The target was the PDZ domain of Syntrophin-1 from Caenorhabditis elegans. Its binding site lay along a groove between a strand and a helix and extended onto the neighbouring loops.

Target sequence: TVRVVKYDGNGLGISIKGGRDNNMPIVISKIFKGMAADQAGELFLDDVIISVNGENLLDASHEEAVRALKRAGRVVDLQVQYRR

Starting antibody Fv: VH: QVQLQESGPGLVKPSQTLSLTCSFSGFSFSTDGYGVGWIRQPSGKGLEWLAHIQDDGSTFYNPSLKSRLTISKDTSKNQVSLKITSVTAADTAVYFCARNLEFTEYFDSWGQGTLVTVSS VL: DIQMTQSTSSLSASVGDRVTITCRASQSISSDLNWYQQKPGKAVKLLIYWASYLQSGVPSRFSGSGSGTDYTLTISSLQQEDFATYFCQQELSDPLTFGQGTKLEIK

Co-folded model of the target and the binder:
Amino acid sequence: TVRVVKYDGNGLGISIKGGRDNNMPIVISKIFKGMAADQAGELFLDDVIISVNGENLLDASHEEAVRALKRAGRVVDLQVQYRR
Amino acid sequence: QVQLQESGPGLVKPSQTLSLTCSFSGFSFSTDGYGVGWIRQPSGKGLEWLAHIQDDGSTFYNPSLKSRLTISKDTSKNQVSLKITSVTAADTAVYFCARNLEFTEYFDSWGQGTLVTVSS
Amino acid sequence: DIQMTQSTSSLSASVGDRVTITCRASQSISSDLNWYQQKPGKAVKLLIYWASYLQSGVPSRFSGSGSGTDYTLTISSLQQEDFATYFCQQELSDPLTFGQGTKLEIK
Repeated sequence: TVRVVKYDGNGLGISIKGGRDNNMPIVISKIFKGMAADQAGELFLDDVIISVNGENLLDASHEEAVRALKRAGRVVDLQVQYRR
Repeated sequence: QVQLQESGPGLVKPSQTLSLTCSFSGFSFSTDGYGVGWIRQPSGKGLEWLAHIQDDGSTFYNPSLKSRLTISKDTSKNQVSLKITSVTAADTAVYFCARNLEFTEYFDSWGQGTLVTVSS
Repeated sequence: DIQMTQSTSSLSASVGDRVTITCRASQSISSDLNWYQQKPGKAVKLLIYWASYLQSGVPSRFSGSGSGTDYTLTISSLQQEDFATYFCQQELSDPLTFGQGTKLEIK
């Protein structure tokens, strides 16, 4: 589990891809330098996002994952799985 | 049902600031998790990404133009604006706004574009 | 910056033909590659995202494939409405960049 705390007026600083409709887990596809996720230092490209603040994403559509990330608020607890 | 509409001055003199507005309907920043960005196409040339802004306020700029660009949003009006300072003839182009789903960077709906000509 | 190259700027074909359009990235982009269709006087349309996923509402005759640096868009049986300019775009890193386009013309 990785805790990421956002600045006021700034986002999490990641992009994701995948989802149920793509027959693919939700994975981190980009980490934007200098933003919250990068500053946490514990997230990596291709990490699978298992849950967001306890909300399971293993069978989520891409849109469901986006909505879960949006409603997570300032403190975002990500359960991730490193694939290497 | 998703629609985006660009508006701009049509003609701008060199060295002035170009201001563009994207008005959209069929989605909302605050509820739907989208961003809006700007892409331009100079005559006879390809597409060039300029900037986009997400619901959470995050802004992303093309580094080659960043010193001249400012993107902003007005969530209550469903509008996104782009300013380009110190324009030259090289800024003559059709300017498109387009939306992306937050946390992705592909643009699933585009406006029709608005031509801006920089000329004395 | 990641450069996107579409080696063919113009391509002629007839209705019913199978058409492929290619796009090459200057470095591996991990299938973070999108395809768009542009027709004069119309809004640009997203066709394919993440190399191979068909956008909702796009006819199934369109498909995408590729990995690493080399990507293709395929139209399995060309229709009259498919004559347009096609662009690839990478989303692996900023700045987001587009290929210069491939214009598909009636033969």

The groove was lined by I14, I16, V66 and L69, with the basic residues K17, K30 and K70 around it. Binder residues carry H: or L: for the heavy or light chain, target residues have no prefix, and numbering is sequential along each chain. All structures and effects on binding were computed predictions, not measurements. Each design was made from the running best, initially the starting Fv, and its replacements were carried forward only where stated.

## Design 1

H:F103P replaced the CDR-H3 residue that lay against I14, I16, V66 and L69 and shared a backbone hydrogen bond with I16. The predicted verdict was a large loss. No reliable pose emerged. Proline lacks both the aromatic ring and a backbone NH, and either absence could have mattered.

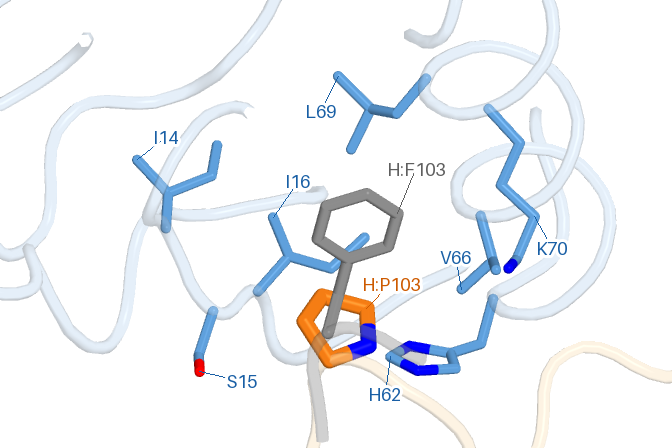
H:F103P near I14, I16, V66 and L69, with the old side chain gray, the new one orange and target residues blue. These views use one predicted model apiece and draw its polar contacts as dashes; some don't hold up in repeat predictions, and the text doesn't count them.

## Design 2

H:D56S/L:L96E altered a CDR-H2 contact with G11 and a CDR-L3 residue that grazed K30. The variant was predicted to bind much like the running best. H:S56 made no steady contact, while L:E96 gained a salt bridge to K30 and H:E105 lost its own, suggesting that one acid had simply taken over from another.

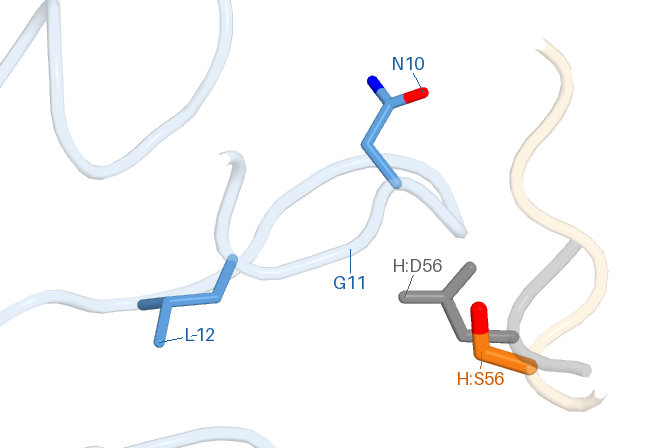
H:D56S beside N10, G11 and L12.

## Design 3

H:D55L/H:T104V replaced an aspartate paired with K70 and a threonine resting on H62. The replacements reduced predicted affinity. The complex could not be modelled confidently; loss of the salt bridge was a plausible cause, but neither change was tested alone.

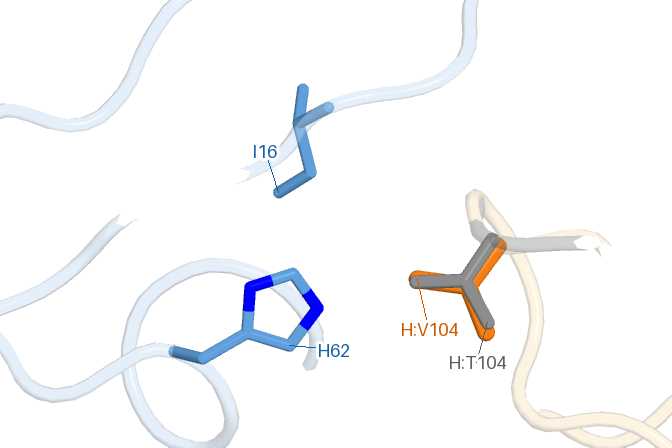
H:T104V beside I16 and H62.

## Design 4

H:S58D changed a CDR-H2 serine hydrogen-bonded to the G11 backbone. It was expected to leave binding about as it was. Aspartate kept a hydrogen bond to that backbone, and its charge apparently added little.

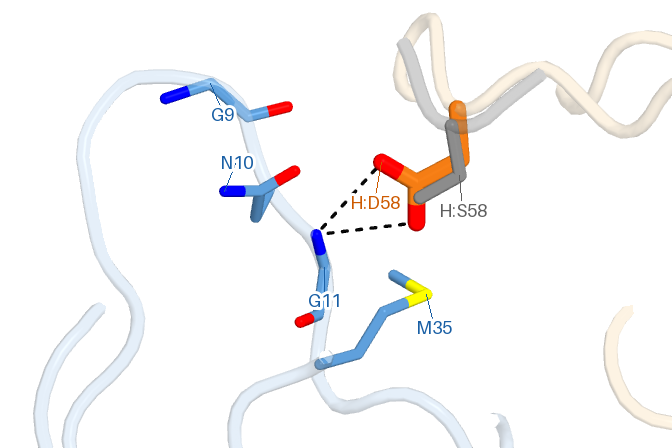
H:S58D near G9, N10, G11 and M35.

## Design 5

H:F29Y/L:S93A involved residues in marginal contact with K70 and K30, respectively. Following these replacements, the modelled complex was about equally stable. H:Y29 had no persistent contact and L:A93 still only brushed K30, consistent with peripheral roles.

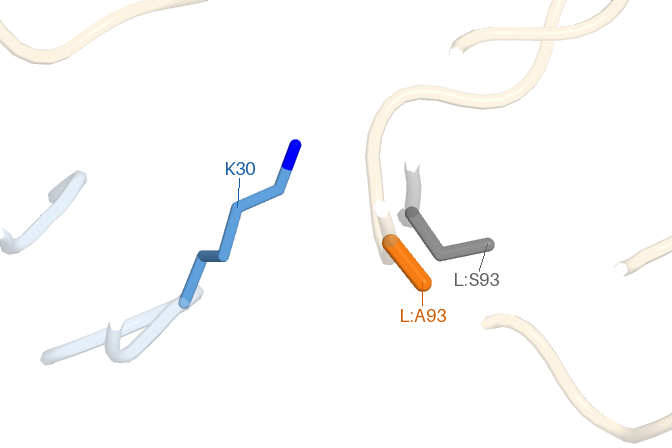
L:S93A beside K30.

## Design 6

L:Y49D/L:D94G replaced a framework tyrosine that skimmed N22 and a CDR-L3 aspartate salt-bridged to K30. The computed verdict was a large loss. No dependable pose was obtained. Removing the salt bridge, loosening the loop with glycine or adding a framework charge could each have contributed.

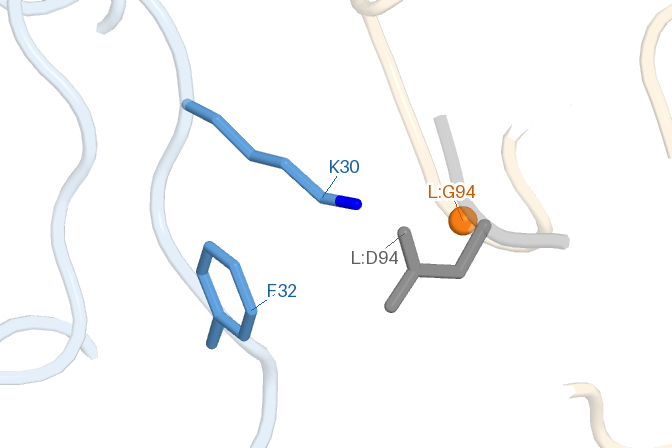
L:D94G beside K30 and F32.

## Design 7

H:S58M/L:Y53L changed the serine bonded to G11 and a CDR-L2 tyrosine that leaned on N22 and hydrogen-bonded to its backbone. The variant was a weaker predicted binder than the running best. Its placement was uncertain, although leucine could not have supplied the tyrosine's side-chain hydrogen bond.

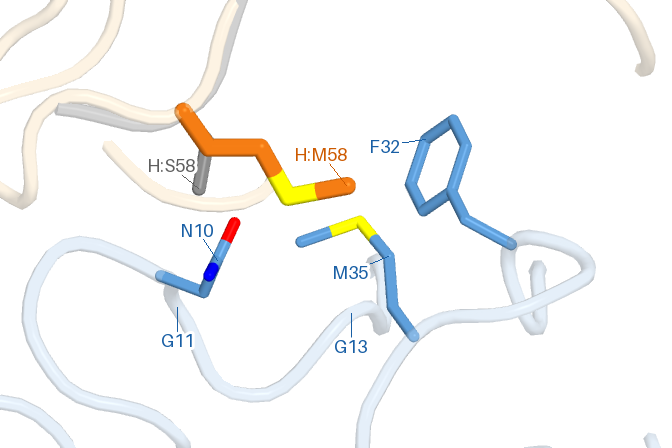
H:S58M laid onto the earlier design's pose, near N10, G11 and M35.

## Design 8

H:F60I/L:E91Q altered a CDR-H2 ring lying against F32 and M35 and a CDR-L3 residue whose backbone hydrogen-bonded to K30. The pair was roughly neutral for predicted affinity. H:I60 retained only F32, and L:Q91 merely grazed S29 and K30. New contacts, from H:E105 to S15 and L:D94 to F32, may have compensated.

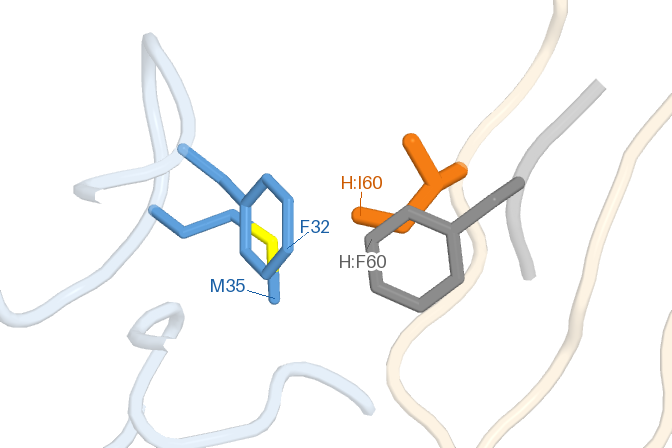
H:F60I beside F32 and M35.

## Design 9

L:W50N/L:D94L replaced a CDR-L2 tryptophan set against K17, N22 and H62, together with the aspartate paired with K30. Binding was expected to stay about the same. L:N50 made only glancing contacts, and L:L94 traded the salt bridge for packing against F32. That packing and new hydrogen bonds, from H:E105 to S15 and H:Y106 to H62, perhaps offset the losses.

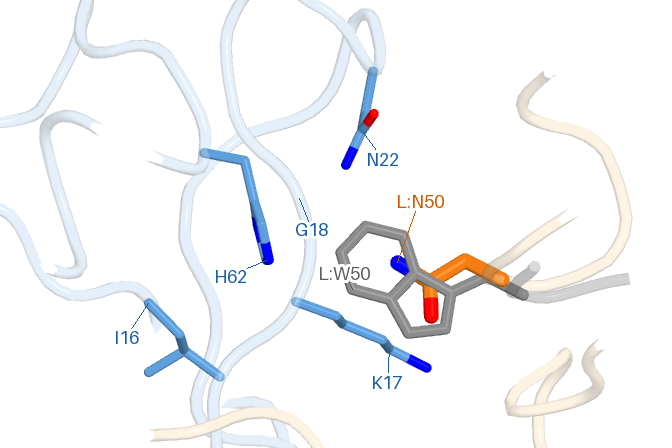
L:W50N near K17, G18, N22 and H62.

## Design 10

H:D32W/H:F103V changed a CDR-H1 residue without steady contacts and the phenylalanine in the groove. Afterwards, the modelled complex was far less stable. No pose could be trusted. Valine was probably too short to fill the groove, though the added tryptophan may also have interfered.

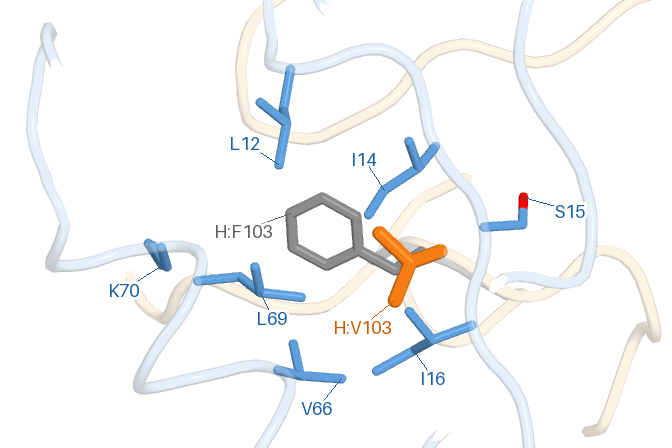
H:F103V among I14, I16, V66 and L69.

## Design 11

H:S58R/L:Y53P replaced the residues hydrogen-bonded to the G11 and N22 backbones. The predicted verdict was a loss. The binding geometry was unresolved. As in design 7, removal of L:Y53 was a possible cause that could not be separated from the change at H:58.

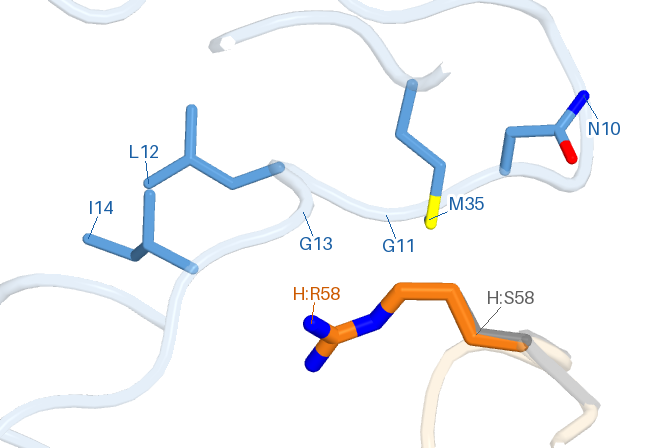
H:S58R laid onto the earlier design's pose, near N10, G11 and M35.

## Design 12

H:F60Y/H:E102A altered the ring against F32 and M35 and a CDR-H3 glutamate at the fringe of V66 and K70. The variant was a stronger predicted binder and became the running best. H:Y60 kept both contacts, H:A102 brushed V66, and H:E105 gained a hydrogen bond to S15 as L:E91 lost its bond to K30. These small shifts did not clearly explain the gain.

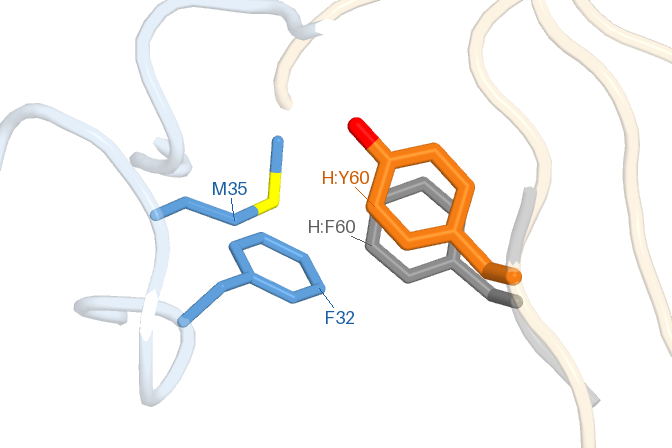
H:F60Y beside F32 and M35.

## Design 13

L:D94Q exchanged the aspartate salt-bridged to K30 for an uncharged amide. The replacement reduced predicted affinity. L:Q94 lay against F32 instead, and the H:E105 bond to S15 disappeared. The charge pair therefore seemed useful, although design 9 had tolerated its loss with the more hydrophobic leucine in a different background.

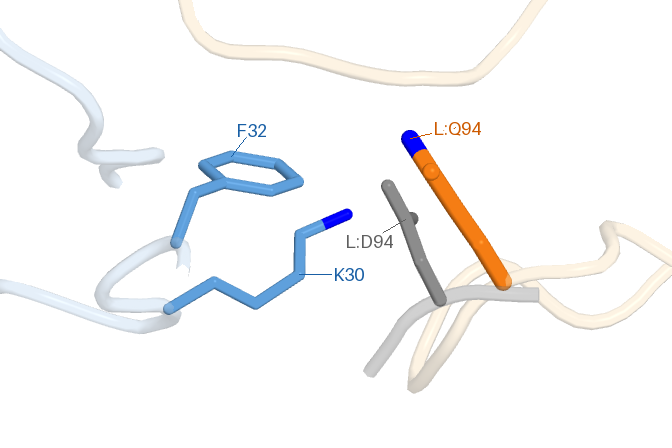
L:D94Q beside K30 and F32.

## Design 14

H:G33Y/L:S30R enlarged a CDR-H1 glycine that scarcely reached K70 and a CDR-L1 serine whose backbone hydrogen-bonded to K17. The pair was expected to improve binding greatly and was carried forward. H:Y33 covered V66, R67 and K70 on the helix. L:R30 kept the backbone bond, lay along L45 and formed a salt bridge with D46, while H:D56 newly paired with K70. Both larger side chains probably helped by reaching unused surface, but their shares were not isolated.

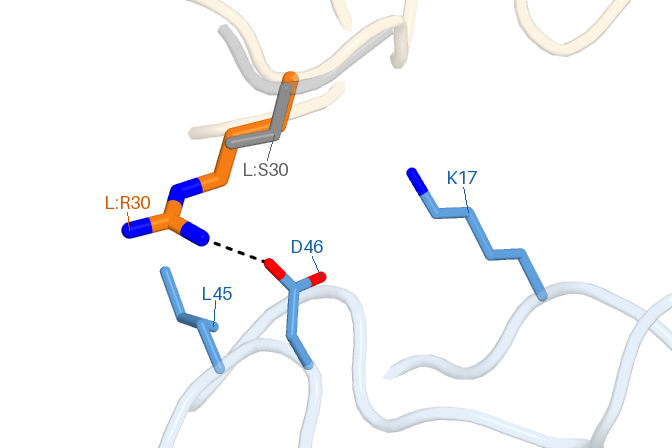
L:S30R near K17, L45 and D46.

## Design 15

H:S58I replaced the serine hydrogen-bonded to the G11 backbone. Following this change, the modelled complex was more stable, and the design became the running best. Isoleucine nestled against N10 and G11, and this packing apparently outweighed the lost bond. The longer methionine and arginine may have fitted less well, or been masked by the accompanying loss of L:Y53.

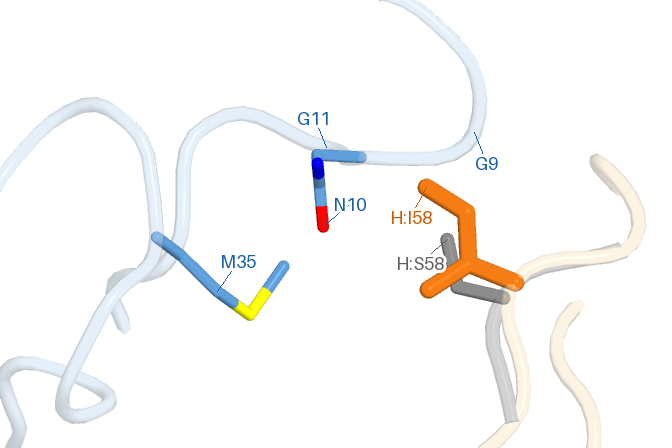
H:S58I near G9, N10, G11 and M35.

## Design 16

H:Y33I/H:E105S changed the tyrosine spanning V66, R67 and K70 and the CDR-H3 glutamate bonded to S15. The computed verdict was a large loss. H:I33 held V66 and R67 but not K70, and H:S105 hydrogen-bonded to K30 in place of S15. Reduced helix coverage and removal of an acid near K30 were both plausible causes.

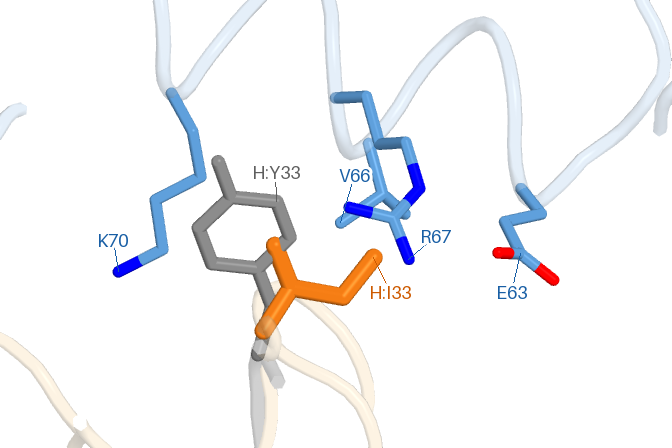
H:Y33I near E63, V66, R67 and K70.

## Design 17

H:F103R/L:Y49F replaced the groove phenylalanine, which by then also touched K70, and the framework tyrosine grazing N22. The replacements lowered predicted affinity. H:R103 kept its contacts with I16 and V66 and hydrogen-bonded to the I14 backbone, but no longer packed against I14, L69 or K70. L:F49 still grazed N22, so a charge in the hydrophobic groove was the likelier cause.

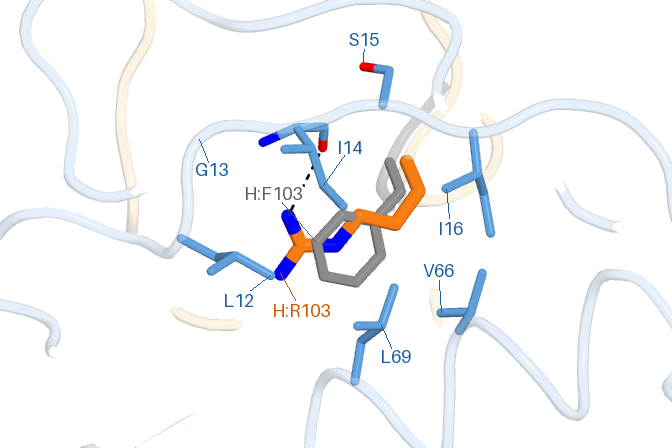
H:F103R among I14, I16, V66 and L69.

## Overall best and target preferences

Design 15 ranked highest and was predicted to bind far better than the starting Fv. It carried H:G33Y/H:S58I/H:F60Y/H:E102A/L:S30R.

Final sequence: VH: QVQLQESGPGLVKPSQTLSLTCSFSGFSFSTDYYGVGWIRQPSGKGLEWLAHIQDDGITYYNPSLKSRLTISKDTSKNQVSLKITSVTAADTAVYFCARNLAFTEYFDSWGQGTLVTVSS VL: DIQMTQSTSSLSASVGDRVTITCRASQSIRSDLNWYQQKPGKAVKLLIYWASYLQSGVPSRFSGSGSGTDYTLTISSLQQEDFATYFCQQELSDPLTFGQGTKLEIK

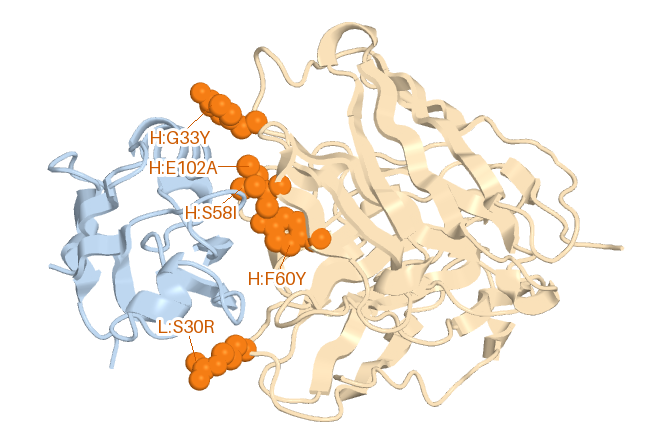
The final complex, with the target pale blue, the binder pale orange and side chains differing from the start as orange spheres.

The predictions favored a hydrophobic anchor surrounded by complementary charges. Phenylalanine at H:103 filled the groove and paired its backbone with I16. Acids at H:55 and H:56 met K70, and those at L:32 and L:94 met K17 and K30. The largest predicted gain combined an aromatic residue at H:33, against the helix, with an arginine at L:30, reaching D46. A branched hydrophobic residue at H:58 suited the N10–G11 loop, and tyrosine at H:60 with alanine at H:102 was favored as a pair.

The predictions argued against proline, valine or arginine at H:103 and glutamine at L:94. Designs that gave up H:D55, L:Y53, or H:Y33 together with H:E105 also fared worse, although these results, like those for valine and arginine at H:103, came only from paired replacements.